# Fitting a nanobody to a DUF3168 domain protein

A protein surface made of strands and loops poses a mixed chemical problem. Its aromatic and aliphatic side chains offer area to bury, but among them lie histidines, amides and backbone groups that give up water when covered and need new hydrogen-bond partners. Here that surface belongs to a DUF3168 domain-containing protein from unclassified Acidithiobacillales, and the binder is a nanobody. All structures and outcomes are predictions from a model, not measurements, and real binding may differ.

Target: MTLEEAIRGVLIASGAVGVRIEQRINPVGEAVDRELPAIVYERISGPHDYTSDGDAGHYVVRLQLTCLADNYDDAVGLALMVKTVLTSYVGQVENITIQHIAIDNELDLPIGRADNEQSMAFGRVLDIIVWHT

Starting nanobody: QVQLVETGGGLVQAGGSLRLSCATSGFTLSRYITGWYRQAPGKERELVASINIYGNTNYADSVKGRFTISRDNAKNTISLEMNSLKPDDTAVYYCNILDVDDPDSNNWGQGTQVTVSS

Structure prediction before any mutation:
């Protein structure tokens, strides 16, 4: 199991976030339906390689979570719920132990009419840092 | 310079108890993820228990209900109370701190041997 899959599971299982997005949290670039609200994730920086030094005992990983919604207020609200769920989380998901999560940065996704079929999507982007084993 | 010194290891019979202590110097523990790891011969180092900056704790399944991690910020100490010890708990135990303001930081003590005999 990857860290990304563990974070996905934590968010889906949460009452605050899971009720809003259900199962709509997927990797960037994956072909999925366009139903909103949803979350898209991406690893944005290289972790310390656990296997390369053998005795590090942990990884530090940076992830980007994009919270998408039909309107700006809903994107911001979803991002707030995600921050609350993640920054209070410590625990074990299968073989991954999450020791701490911090919010490194938060910004609006630049949004234009990428296609002319549907309403615009609004995004709030969270850059997070995760300490895990 | 960060300094970590573990004490309290030793030989104990199965069912016994030990209290490990980690003295830290020169910083405030409230900004660090703190924890205890162990490494048995021929095994990889594993997390035993940790406390994040908000005081939330995590324990390995093999030690839940038997071990208790605590932190005293005024004394700059991290402790691991180990009860109902089993031969499988035999390992070198290390304390560790991770600075949340410097994600590349990683600080380990020299370790203390715990040996549990049957």
């Amino acid at each position: 199991m990857t860290l990304e899959e563990a974070i996905r599971g934590v968010l889906i299982a949460s009452g605050a976030v899971g009720v809003r997005i259900e199962q709509r949290i997927n990797p960037v670039g994956e072909a999925v339906d366009r139903e909103l609200p949803a979350i898209v994730y991406e690893r944005i920086s290289g972790p310390h390689d656990y296997t390369s030094d053998g005795d590090a005992g942990h990884y530090v990983v940076r992830l980007q979570l994009t919270c998408l919604a039909d309107n700006y207020d809903d994107a911001v609200g979803l991002a707030l719920m995600v921050k609350t769920v993640l920054t209070s989380y410590v625990g074990q998901v299968e073989n991954i132990t999450i020791q701490h999560i911090a919010i490194d940065n938060e910004l609006d996704l630049p949004i234009g009419r990428a296609d002319n079929e549907q309403s615009m999507a609004f995004g709030r982007v969270l850059d997070i840092i995760v300490w895990h084993t | 310079q960060v300094q970590l010194v573990e004490t309290g290891g030793g030989l104990v019979q199965a069912g016994g108890s030990l209290r490990l202590s980690c003295a830290t110097s020169g910083f405030t523990l409230s900004r660090y993820i703190t924890g205890w790891y162990r490494q048995a011969p021929g095994k990889e180092r594993e997390l035993v228990a940790s406390i994040n900056i908000y005081g939330n704790t995590n324990y390995a399944d093999s030690v839940k209900g038997r071990f208790t991690i605590s932190r005293d910020n005024a004394k700059n100490t991290i402790s691991l109370e180990m009860n109902s010890l089993k031969p499988d708990d035999t390992a070198v135990y290390y304390c560790n701190i991770l600075d949340v303001d410097d994600p590349d930081s990683n600080n380990w003590g020299q370790g203390t041997q715990v040996t549990v005999s049957s």

Residues are numbered sequentially along each chain, not by an antibody scheme. Mutations always belong to the binder, and each variant is built on and compared with the working design, the best so far.

## 1. I53Q

I53Q gives a large predicted loss. The CDR2 isoleucine rests against target H100, and with glutamine the model finds no reliable binding mode. The starting design may depend on that nonpolar contact.

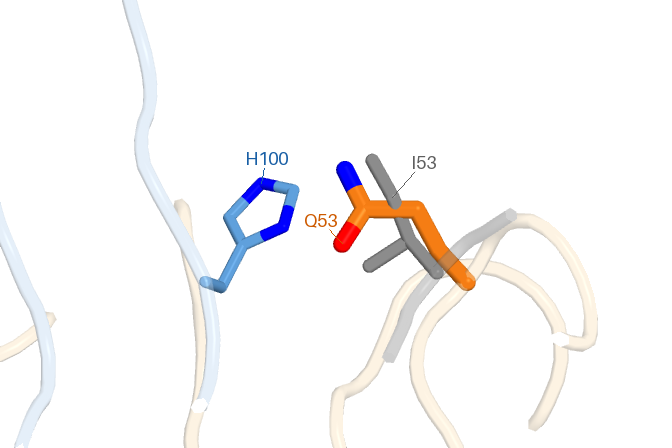
I53Q laid onto the earlier pose near target H100, with the old side chain gray, the new one orange and target residues blue. Only one of the repeated predictions is pictured each time, with dashes for its possible hydrogen bonds; some don't hold up in repeat predictions, and the text doesn't count them.

## 2. I53S/P103I

I53S/P103I is predicted to bind far more weakly. It alters both the CDR2 contact with target H100 and the CDR3 proline lying against target W131. No convincing complex emerges, and this variant alone cannot separate the two effects.

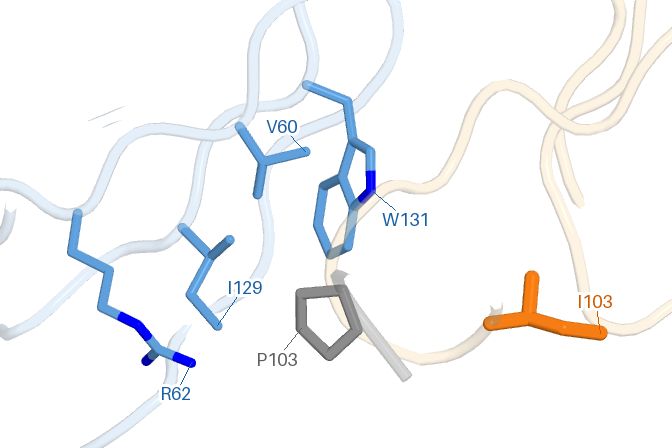
P103I laid onto the earlier pose, with target V60, R62, I129 and W131.

## 3. I33L/D104L

The calculation strongly disfavors I33L/D104L. Binder I33, in CDR1, touches both target H100 and W131, while D104, in CDR3, only grazes target H48. The variant's placement is uncertain, and either leucine could be responsible.

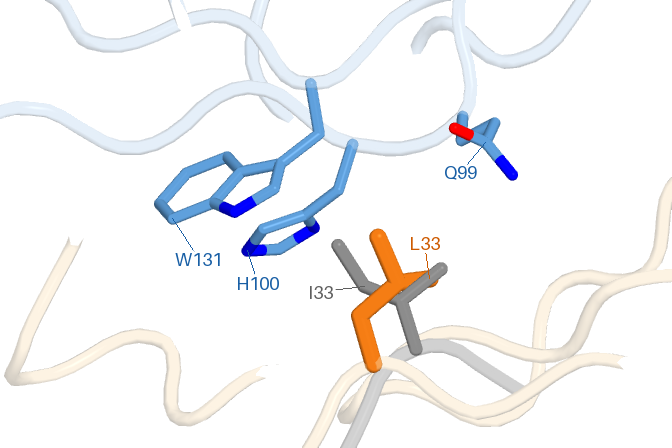
I33L with target Q99, H100 and W131.

## 4. Y54K/S105G

With Y54K/S105G, predicted affinity falls sharply, and no dependable pose remains. The CDR2 tyrosine lies against target H100, whereas binder S105 has no lasting contact. Losing the flat ring or loosening CDR3 with glycine could each be costly.

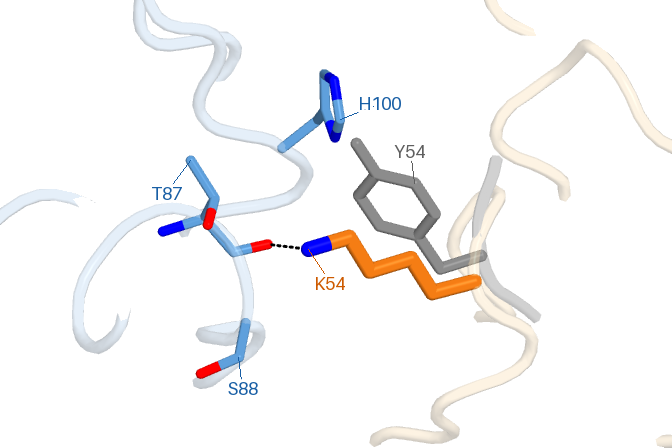
Y54K with target T87, S88 and H100.

## 5. I53S

I53S alone brings a large predicted loss, again without a credible pose. Like glutamine, serine removes nonpolar surface from beside target H100. This mutation could by itself account for variant 2.

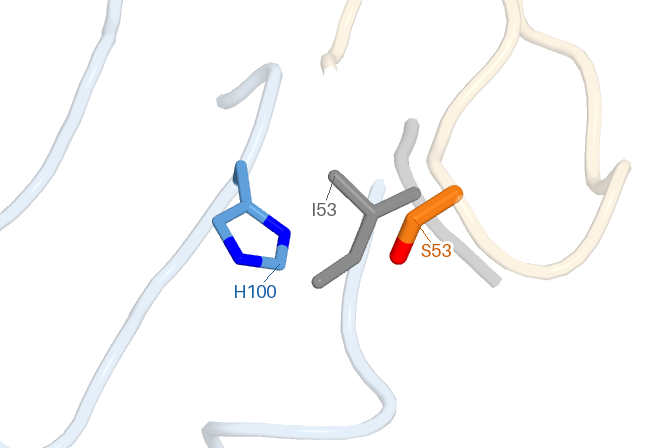
I53S laid onto the earlier pose near target H100.

## 6. I33W

I33W is predicted to bind much more weakly, and the model cannot settle on a complex. Isoleucine meets both target H100 and W131, probably in a space too small for an indole.

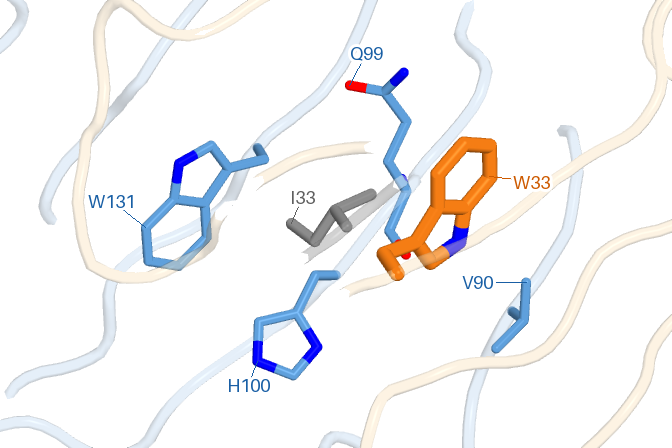
I33W with target V90, Q99, H100 and W131.

## 7. I53S/L98R

I53S/L98R gives a predicted gain and becomes the working design. In CDR3, L98 lies against target H58 and W131. Arginine keeps the H58 contact and adds a hydrogen bond to target Q99. Framework Y37 gains contact with target A56 and H58, hydrogen bonding to the latter, while framework L47 leaves target T133.

Binder S53 only brushes target H100. Since I53S alone is strongly disfavored, the rescue points to R98, whose long stem and polar tip seem suited to this histidine and glutamine pair.

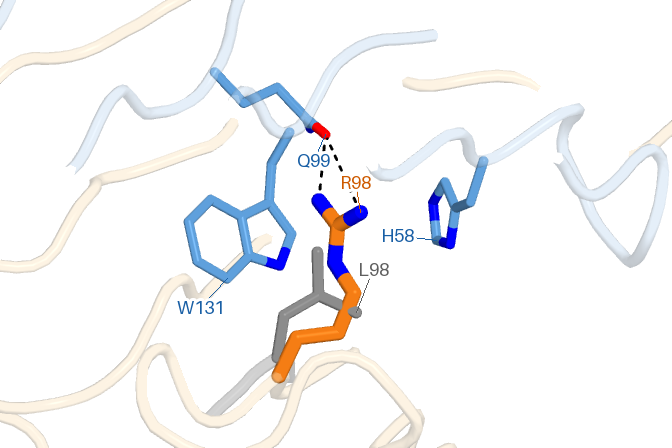
L98R with target H58, Q99 and W131.

## 8. T57I/V100K

T57I/V100K is heavily disfavored by the calculation and has no reliable pose. Binder T57, in CDR2, scarcely reaches target V90, but V100, in CDR3, sits against target H100 and W131. A charge between those rings is a plausible cost, though T57I may contribute.

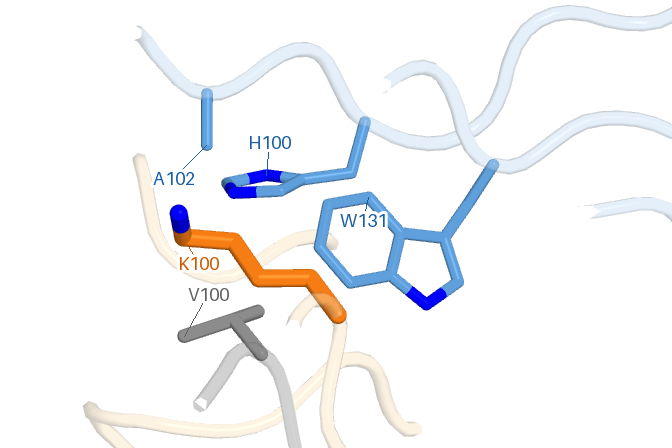
V100K laid onto the earlier pose, with target H100, A102 and W131.

## 9. Y32S

Predicted affinity rises substantially with Y32S, which joins the working design. Neither side chain at this CDR1 position steadily touches the target. Binder N106 gains a hydrogen bond to target H58, but the contacts hardly explain so large a change. An indirect effect on loop shape is possible.

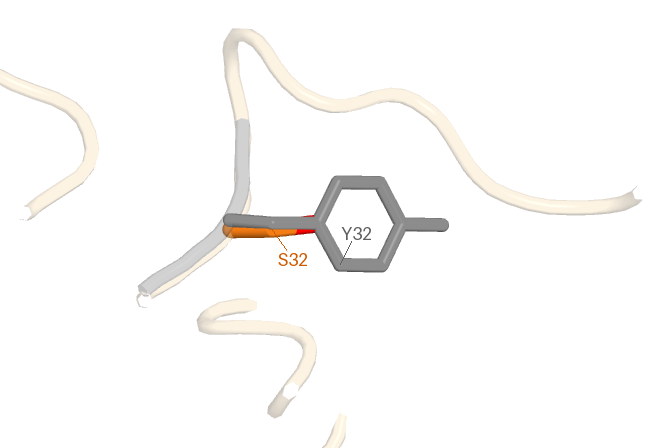
Y32S, with no target residue close enough to draw.

## 10. N56Y/V100T/P103E

N56Y/V100T/P103E produces a large predicted loss and no trustworthy complex. In CDR2, N56 hydrogen bonds to the backbone of target S88 and touches V90. Binder V100 covers target H100 and W131, and P103 covers target H48 and W131. Replacing the amide and putting polar groups beside the rings could both hurt.

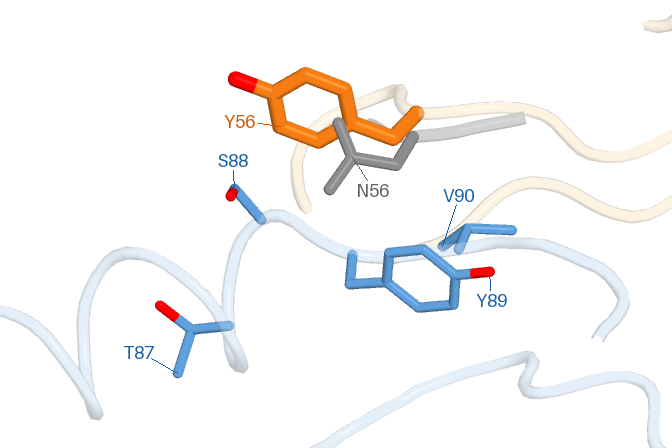
N56Y laid onto the earlier pose, with target T87, S88, Y89 and V90.

## 11. P103I

P103I leaves predicted affinity about the same and is not kept. Isoleucine trades proline's contacts with target H48 and W131 for target V60 and I129, and framework R45 and W108 reach target A56. One nonpolar contact apparently substitutes for another.

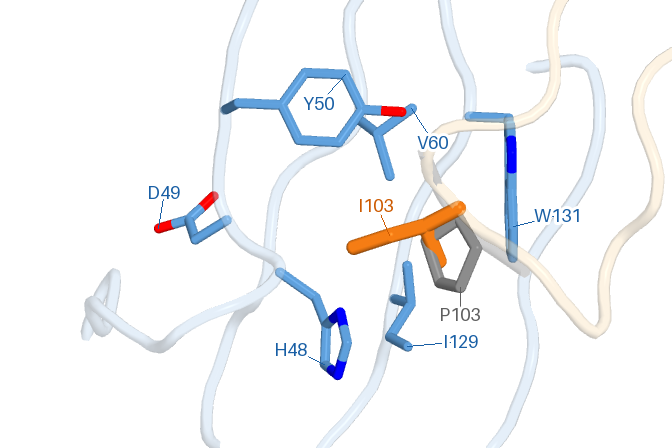
P103I with target H48, D49, Y50, V60, I129 and W131.

## 12. I33L/S50G

I33L/S50G is predicted to bind more weakly. Leucine retains target H100 and W131 and also reaches Q99, while glycine removes a light CDR2 contact with that glutamine. Binder R98 switches its hydrogen bond from target Q99 to H58, and binder N106 loses its bond to H58. This rearrangement may explain the loss.

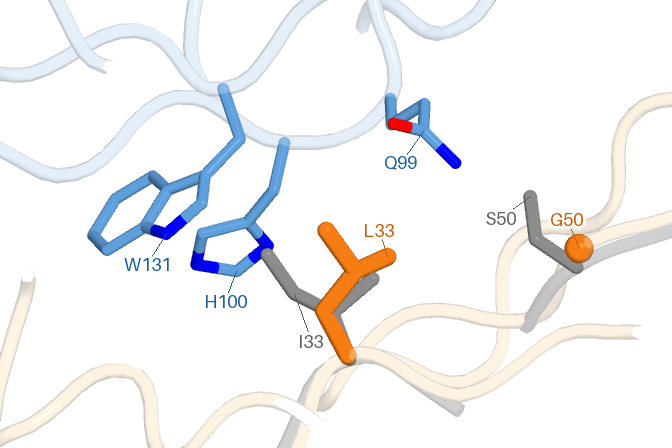
I33L and S50G with target Q99, H100 and W131.

## 13. N96L/D99E

Predicted affinity drops steeply with N96L/D99E, both in CDR3. Position 96 skims target H58 before and after, and glutamate gives up aspartate's faint contact with target W131. Binder N106 also loses its hydrogen bond to target H58. Such modest changes explain little, so the loop's conformation may be involved.

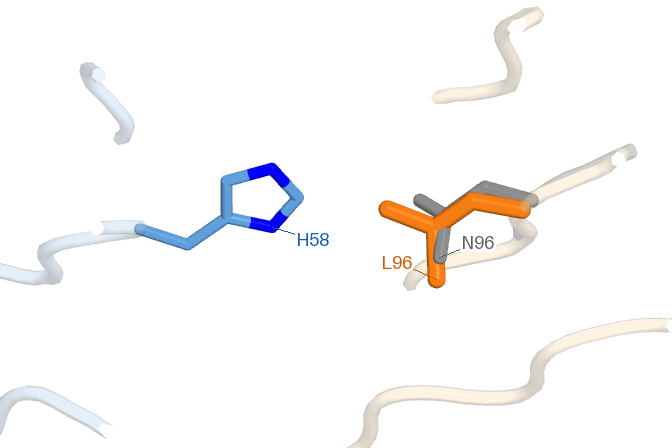
N96L with target H58.

## 14. S105N

The calculation is essentially indifferent to S105N, which is dropped. Neither CDR3 side chain holds a target contact. Elsewhere, binder W108 gains contact with target A56, and binder N56 loses its bond to the target S88 backbone.

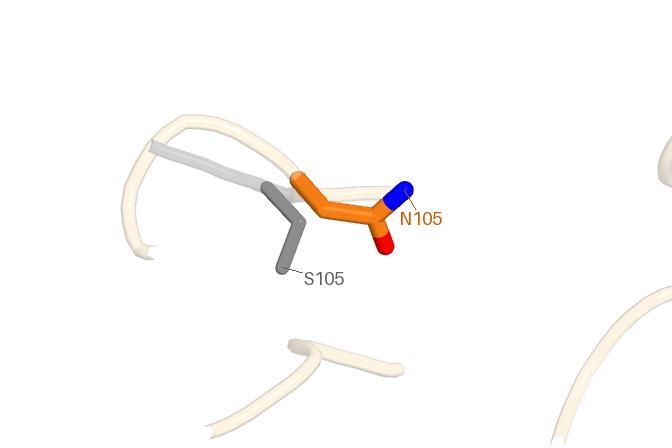
S105N, with no target residue near enough to show.

## 15. Y54R/N56Q/P103T

Y54R/N56Q/P103T is predicted to bind more tightly, and all three mutations enter the working design. R54 preserves tyrosine's contacts with target T87 and H100 and its bond to the I101 backbone, and adds a hydrogen bond to H100. The longer Q56 bonds to the backbone of target T87 as well as S88. T103 leaves target H48, keeps W131 and reaches V60 and I129.

Binder N58 also gains backbone bonds to target G91 and I98 and contact with T97. A richer CDR2 hydrogen-bond network plausibly helps, but no mutation can be credited individually.

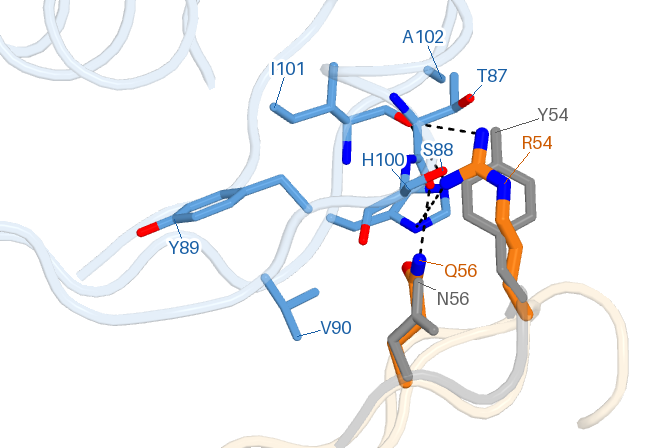
Y54R and N56Q with target T87, S88, Y89, V90, H100, I101 and A102.

## 16. R54I/R98N

R54I/R98N causes a large predicted loss. Isoleucine cannot make arginine's hydrogen bonds to target H100 and I101, and barely reaches T87. The shorter N98 loses target Q99 and only grazes H58 and W131. The pose shifts, with binder Y37 leaving target H58 and binder Q56 losing its bond to target T87. At least one arginine appears to anchor the complex.

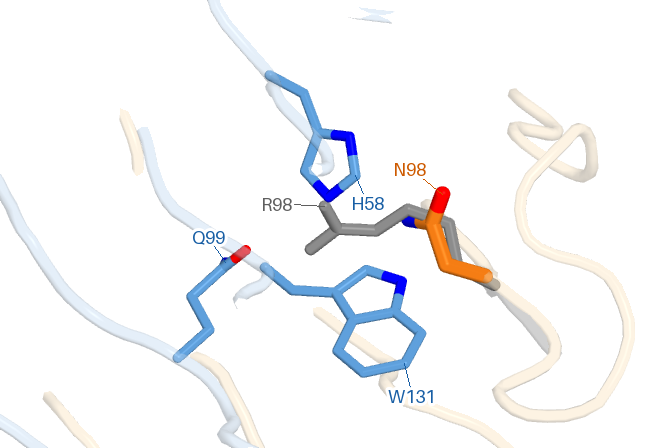
R98N with target H58, Q99 and W131.

## 17. I33L/N106D

I33L/N106D makes no appreciable predicted difference and is not adopted. Leucine exchanges target H100 for Q99 while keeping W131. In CDR3, aspartate turns a glancing contact with target H58 into a hydrogen bond, and binder R98 bonds to H58 too. Leucine is apparently tolerable in this setting, and added hydrogen bonds do not guarantee a predicted gain.

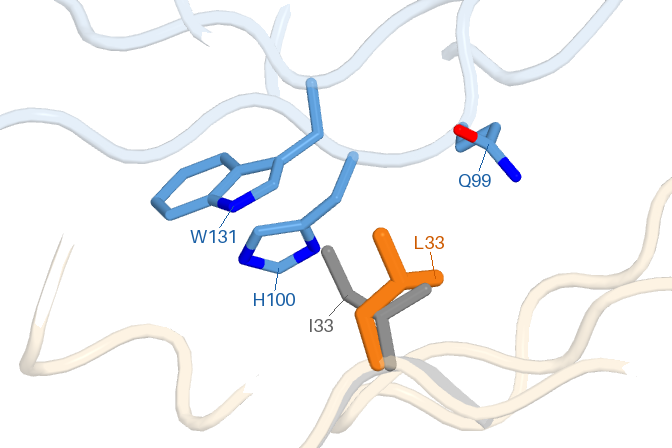
I33L with target Q99, H100 and W131.

## 18. T57S/D104G

T57S/D104G is strongly disfavored by the calculation. Binder T57 loses its light touch on target V90, and D104 its marginal contacts with target P47 and H48. The pose moves, and binder N58 loses target V90, T97 and the G91 backbone bond. The replaced side chains may support their loops more than they contact the target.

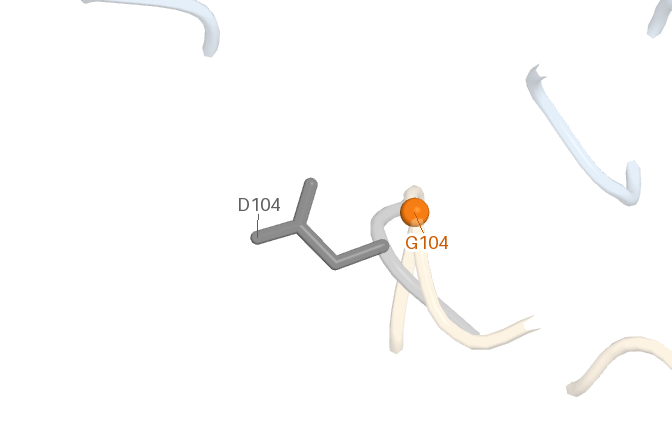
D104G, with the old binder laid onto the new pose and no target residue close enough to draw.

## The final design and its target

The best design overall is variant 15, carrying Y32S/I53S/Y54R/N56Q/L98R/P103T. It has a confidently modelled interface and is predicted to bind far more tightly than the starting nanobody.

Final nanobody: QVQLVETGGGLVQAGGSLRLSCATSGFTLSRSITGWYRQAPGKERELVASINSRGQTNYADSVKGRFTISRDNAKNTISLEMNSLKPDDTAVYYCNIRDVDDTDSNNWGQGTQVTVSS

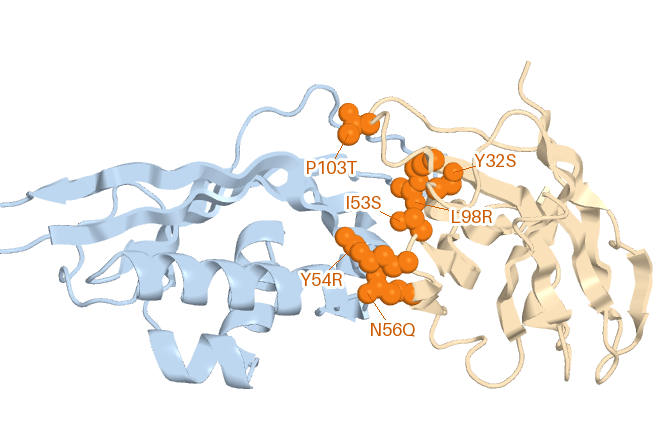
The final complex, with the target pale blue, the binder pale orange and side chains that differ from the start as orange spheres.

The predictions favor compact nonpolar side chains over target H100 and W131, supplied by binder I33 and V100. Binder position 103 accepts proline, isoleucine or threonine nearby. Around this core they favor polar groups with reach: R98 and Y37 at target H58 and Q99, and R54 at target H100 and the I101 backbone. Amides at binder positions 52, 56 and 58 engage the backbone of target Q99, T87/S88 and G91/I98, respectively. Away from the interface, serine is favored over tyrosine at binder position 32.

The predictions argue against tryptophan at binder position 33, a polar residue at 53 without R98, and replacing both arginines with shorter side chains. Polar replacements for V100 and new glycines appear only in disfavored variants, though always alongside other mutations. Even lightly contacting loop residues deserve caution, since changing them can upset the modelled pose.